Researcher: What surface does this nanobody cover?

Modeller: A helical face of an Hpt domain-containing protein from Hyphomicrobiales, where charged side chains mix with alanines, a tryptophan and a leucine. The complexes are modelled and the outcomes predicted from them, with nothing measured.

Researcher: The target sequence is MNDVPEVSTAEVAGEETFQARMTELRRRFVERTRRDADLVRTFTSRLERGEPLAGDLLRDLARTAHGLSGAAGVFGFEAISEAAHRLERRVRRLDGDVGDPRPMLATLEAELEALWARADLV

The starting nanobody, our first baseline, numbered sequentially rather than by an antibody scheme, is DVQLQESGGGSVQAGGSLTLSCTASGLISSIYRMGWYRQAPGKERELIATITRAGTIIYKDSVQGRFIITRDNTGDNTKSTVTLQMNRLKPEDTAVYYCNTKDYSTGGETWGQGTRVTVSS

Folding the sequences together gives this model.
Amino acid sequence: MNDVPEVSTAEVAGEETFQARMTELRRRFVERTRRDADLVRTFTSRLERGEPLAGDLLRDLARTAHGLSGAAGVFGFEAISEAAHRLERRVRRLDGDVGDPRPMLATLEAELEALWARADLV
Amino acid sequence: DVQLQESGGGSVQAGGSLTLSCTASGLISSIYRMGWYRQAPGKERELIATITRAGTIIYKDSVQGRFIITRDNTGDNTKSTVTLQMNRLKPEDTAVYYCNTKDYSTGGETWGQGTRVTVSS
């Protein structure tokens, strides 16, 4: 008798602890995306000014987009994951022709802003 | 630094309408959303309406369909103006309304001075 009621009580407490952990992990993901956005915005700003894209910046953007695509997929943010994936593939083109990444950057920025605005509403 | 200039507000009878305006200026390039919170006496401040740089609009359920947030897409990059049209006002909407901006780079917020809205029955 004690095991069943206490296991039930522990199960409820464990479920609440698990939900609290998932909420914290999601919060940390959202916060990380804000730093990812700094790099994305830097890239967008240089393109708007017609400035050349440095190899270090392209590598940093590719790494950031790769990580963002994976993490967003884990948390079920499919639009962010897809936008980041497309940006990564563009930046990593082997022929060195990045093309015009501005539409992909704009899409990713819009999705990140929507994520933050929804998170702020809670 | 970001500076906010708020205008509008006042007193109306239930069922009436009011318009709030907020203009952000200064270092606004990394602001990703502008909007309004409100705080009624004895209650916590609550976010009621936002609009993002890309134009995504989100409302709290209690104001959905009655409040309309818009952003001025004309002008230069040194200012950003949002407007909150508040229709079919109820006594429960009585509060101080605060314009708020949020910055994705720092996570920081800038708050307006607040605009009093009173809705009498």

What does T52H+R53N+S105M do to this binder?

Modeller: The mutant is a poorer predicted binder. In the baseline, CDR2 residues T52 and R53 both meet target E113, R53 through a salt bridge, while S105 in CDR3 grazes target D38. The mutant has no reliable placement. Removing the positive charge may matter, but the changes cannot be separated.

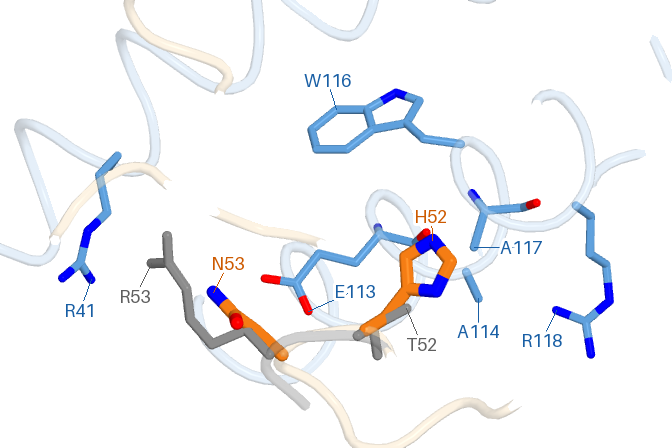
T52H and R53N laid onto the baseline pose, with old side chains gray, new ones orange and target residues, including R41 and E113, blue. Throughout, dashed lines are the polar contacts of just the one model drawn; the text counts only contacts that most of the models share.

Researcher: And S105P alone?

Modeller: The modelled interface improves greatly, making this the baseline. Proline brushes target R34 as well as D38, while binder I58 loses its packing against target L121. Such light contacts hardly explain the gain; proline restricts the backbone and may hold CDR3 in a useful shape.

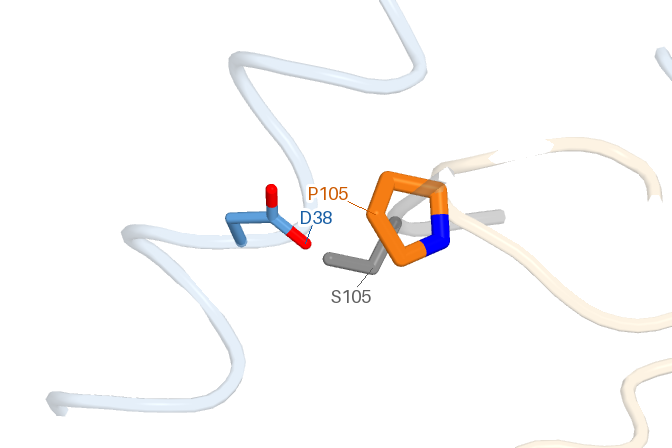
S105P beside target D38.

Researcher: What about T56S in CDR2?

Modeller: It is a much poorer predicted binder. Threonine rests against target A114, whereas the serine mutant cannot be placed with confidence. Serine keeps the hydroxyl but lacks the methyl group, which suggests that this small nonpolar contact matters.

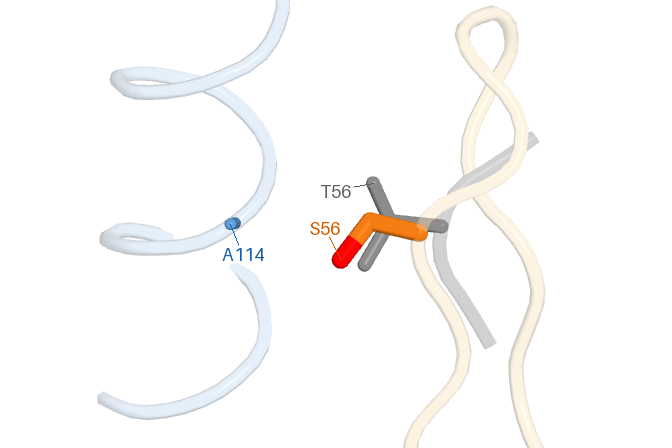
T56S beside target A114.

Researcher: How does R33L in CDR1 fare?

Modeller: The modelled interface deteriorates. Arginine forms a salt bridge with target D120; leucine cannot, and lies against target A117. Binder L47 and K102 also lose contacts with that aspartate, so nonpolar packing seems a poor trade for charge pairing here.

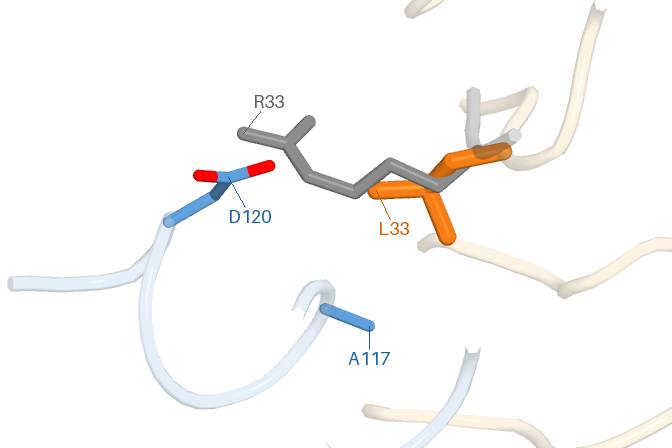
R33L with target A117 and D120.

Researcher: What happens with T52V+R53K+T56P?

Modeller: Predicted binding is far poorer. The original residues hold CDR2 against target E113 and A114, and no dependable pose emerges once they are replaced. Lysine keeps the charge with a shorter reach, and proline could distort the loop, but no single change can be blamed.

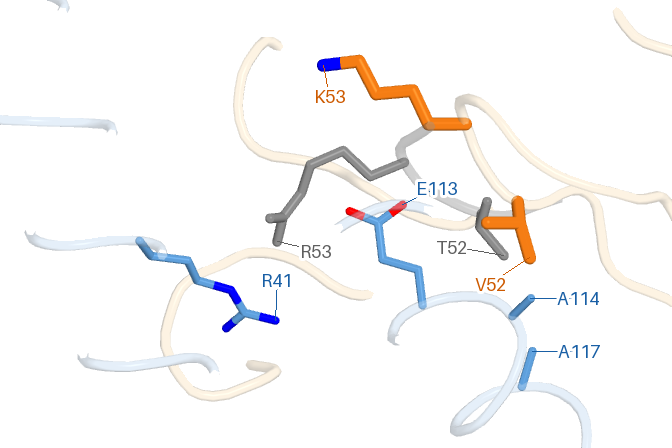
T52V and R53K near target R41, E113 and A114.

Researcher: Binder R53 sits near another positive charge, target R41. What does R53E do?

Modeller: The modelled interface deteriorates sharply, leaving no trustworthy pose. Glutamate might complement target R41, but it puts a negative charge where arginine pairs with target E113. That salt bridge appears to outweigh any repulsion between the arginines.

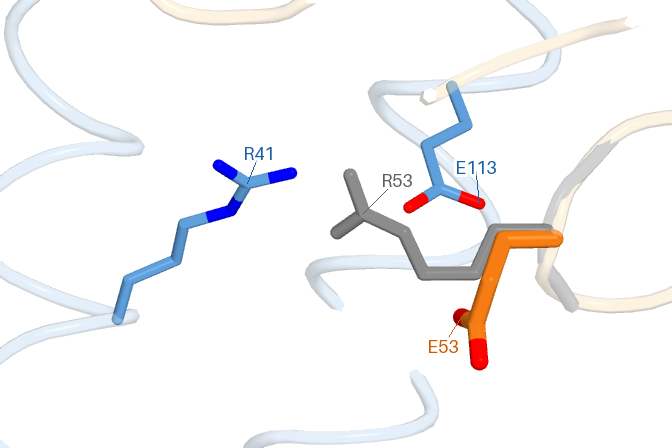
R53E laid onto the baseline pose, with target R41 and E113.

Researcher: And T52L+R53K+Y104F?

Modeller: This is a poorer predicted binder. L52 reaches target A114 as well as E113, but K53 makes no lasting contact, so that salt bridge goes. In CDR3, Y104 lies against target A37, R41 and W116, of which phenylalanine keeps only R41. Either loss could contribute, and new contacts from binder I58 and K60 to target L121 apparently fail to compensate.

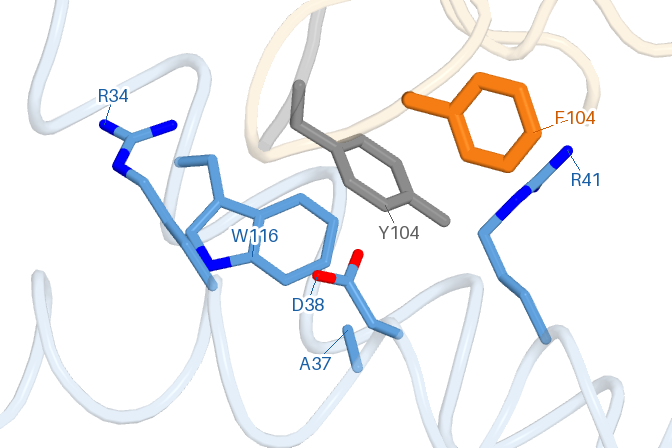
Y104F among target A37, R41 and W116.

Researcher: What comes of S30Y+R53Q+Y59K?

Modeller: A much poorer predicted binder, with no convincing placement. In the baseline, S30 has no stable contact and Y59 only skims target L121. Losing the salt bridge from R53 to target E113 is a plausible cause, though the other changes may share the blame.

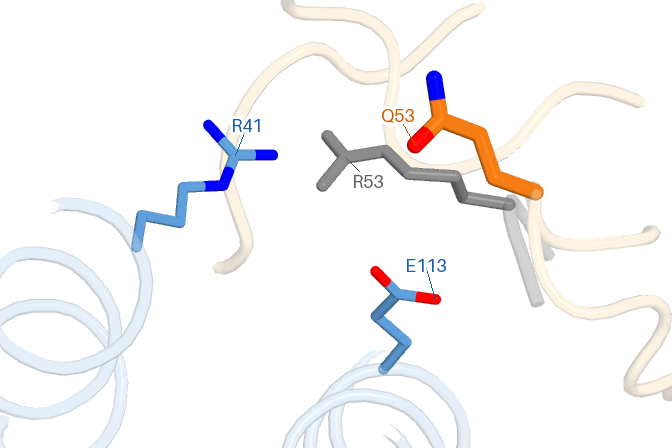
R53Q laid onto the baseline pose, near target R41 and E113.

Researcher: How about S30Q+I58L+T106S?

Modeller: The modelled interface improves, and all three changes join S105P in the baseline. Position 30 still makes no lasting contact. L58 keeps isoleucine's packing against target A117 and R118 and adds L121, while S106 now grazes target R34. Binder K60 gains a hydrogen bond to the backbone of target L121, and binder Y32 loses one to target D120. The credit belongs to the combination.

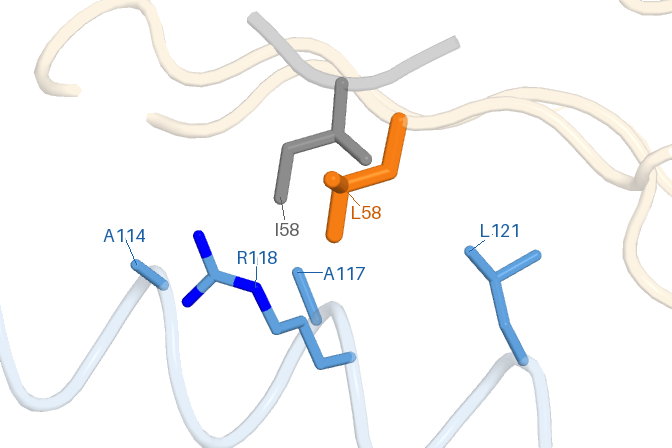
I58L with target A117, R118 and L121.

Researcher: What does D103Y in CDR3 do?

Modeller: It gives a far better predicted binder and becomes the baseline. Neither residue touches the target consistently. Binder S106 settles against target R34, but T52, L58 and K102 lose contacts with target E113, L121 and D120, respectively. The contacts do not explain the gain; an effect on loop shape or charge is possible.

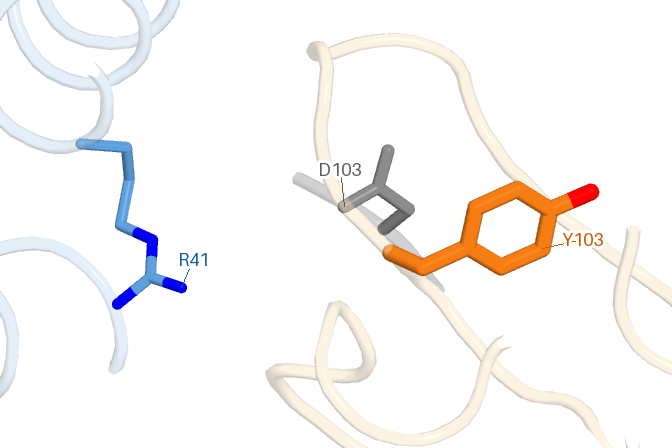
D103Y with target R41.

Researcher: And Q30S+L58I+P105S, which restores those starting residues?

Modeller: The modelled interface deteriorates. S30 loses glutamine's faint contact with target R41, I58 packs as leucine does, and S105 turns a light touch on target D38 into a hydrogen bond. Elsewhere, amid some gains, binder R33 loses packing and K60 its bond to target L121. Removing proline may be the cost, given its earlier benefit, but this mutant does not isolate it.

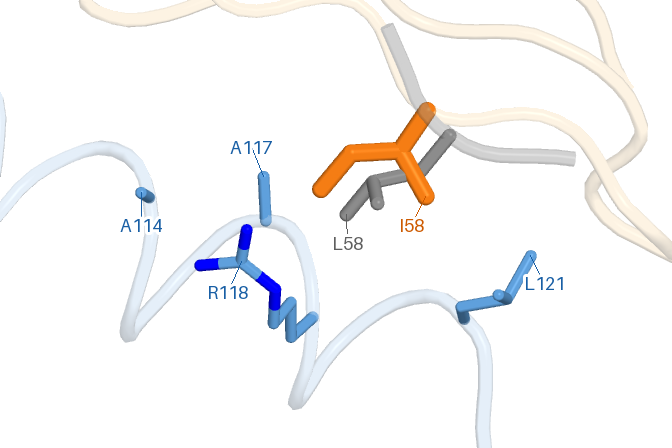
L58I near target A117, R118 and L121.

Researcher: What about Y32G in CDR1?

Modeller: The mutant is a far poorer predicted binder. Tyrosine lies against target E113 and W116, while glycine, lacking a side chain, scarcely reaches E113. Binder Y104 also loses its packing against target R41 and its hydrogen bond to E113, bonding to D120 instead. The ring at 32 probably both covers the tryptophan and helps position CDR3.

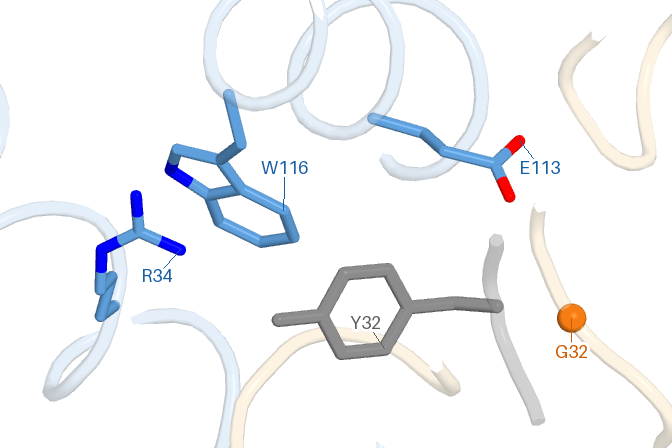
Y32G with target R34, E113 and W116.

Researcher: How does E109S in the binder's CDR3 turn out?

Modeller: Predicted binding is about the same, so the baseline stays. Neither residue engages the target, and a new hydrogen bond from the backbone of binder S29 to target R41 brings no evident benefit.

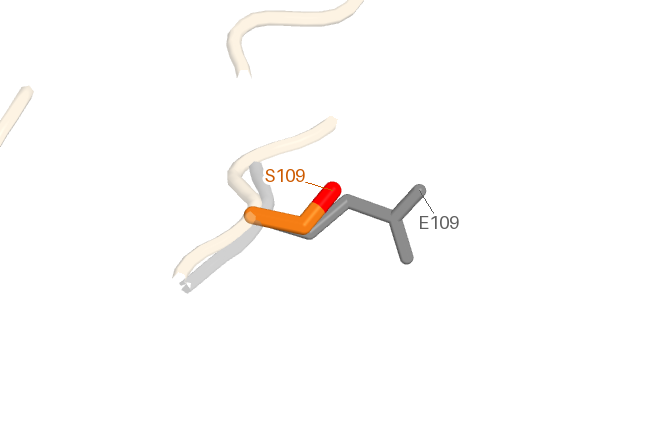
Binder change E109S, with no target residue close enough to draw.

Researcher: And Y104N?

Modeller: The modelled interface deteriorates. In this baseline, tyrosine sits against target R41, E113 and W116 and hydrogen-bonds to E113. Asparagine merely brushes target D38. It seems too short to span that patch, even though binder P105 now meets target W116.

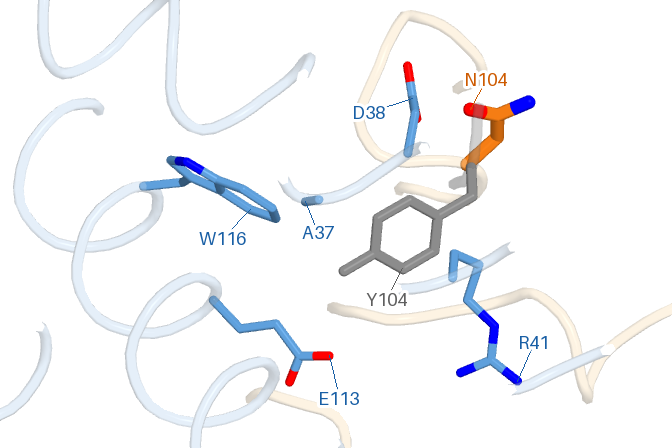
Y104N among target D38, R41, E113 and W116.

Researcher: What does L58I do by itself?

Modeller: The modelled interface is about as good, and the baseline keeps leucine. Both isomers contact target A117 and R118, and losing the bond from binder K60 to target L121 costs little. This points toward the other changes in both triple mutants involving position 58.

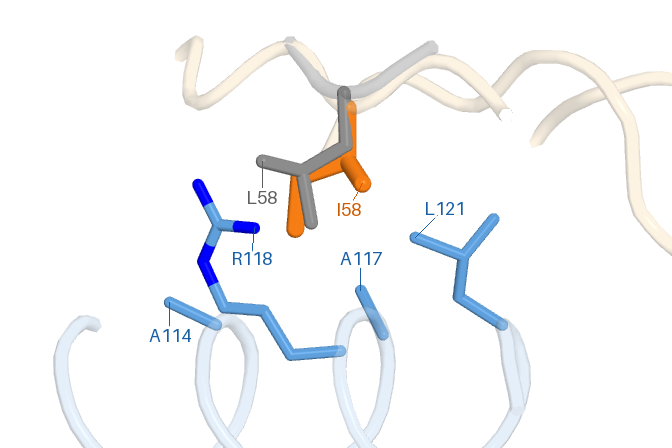
L58I beside target A114, A117, R118 and L121.

Researcher: What about Q30E?

Modeller: Predicted binding is essentially unchanged, and Q30 stays. Glutamate turns a glancing contact with target R41 into a salt bridge. The attraction may only just repay the cost of drawing the charges away from water.

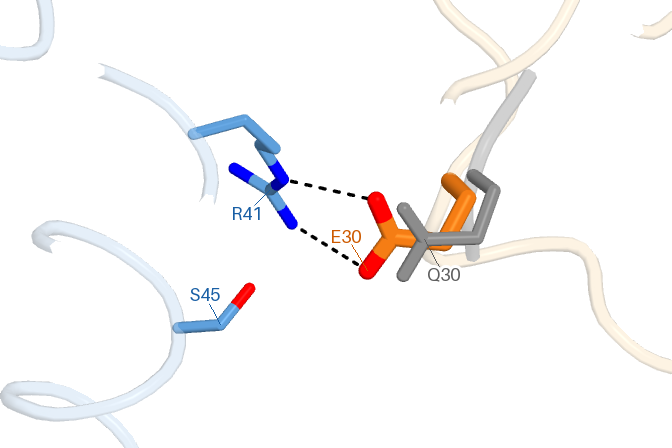
Q30E with target R41 and S45.

Researcher: And Y59L in CDR2?

Modeller: It is a comparable predicted binder and is not carried forward. Either side chain only skims target L121, so the ring seems dispensable. Binder S29 gains a backbone hydrogen bond to target R41, while binder T56 loses its packing against target A114, suggesting that this contact alone does not explain T56S.

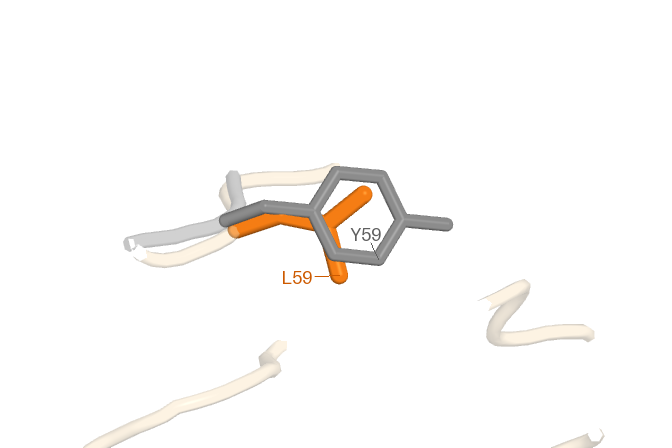
Y59L, with no target residue close enough to draw.

Researcher: Which design is best overall?

Modeller: The one carrying S30Q+I58L+D103Y+S105P+T106S, a far better predicted binder than the start, with a confidently modelled interface. Its sequence is DVQLQESGGGSVQAGGSLTLSCTASGLISQIYRMGWYRQAPGKERELIATITRAGTILYKDSVQGRFIITRDNTGDNTKSTVTLQMNRLKPEDTAVYYCNTKYYPSGGETWGQGTRVTVSS

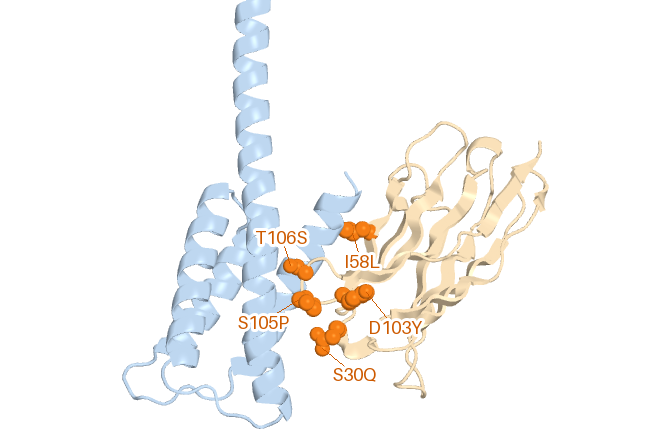
The whole final complex, target pale blue and binder pale orange, with side chains that differ from the start as orange spheres.

Researcher: What does this target want from a binder?

Modeller: The predictions favor arginines at binder positions 33 and 53, pairing with target D120 and E113, and tyrosines at 32 and 104, covering target W116 and E113. They favor threonine at 56, beside target A114, and leucine or isoleucine at 58, against target A117 and R118. In CDR3 they strongly favor Y103 and P105, although neither makes much direct contact. Binder L47 against target D120 and L121, A54 against target A110, and S106 hydrogen-bonded to target D38 add to the interface, but none is tested alone.

Binder positions 30, 59 and 109 look tolerant, and an extra salt bridge or hydrogen bond to target R41 brings no clear predicted gain. The changes to avoid are removing or reversing the charge of either arginine, replacing the rings at 32 or 104 with small residues, and trimming T56 to serine.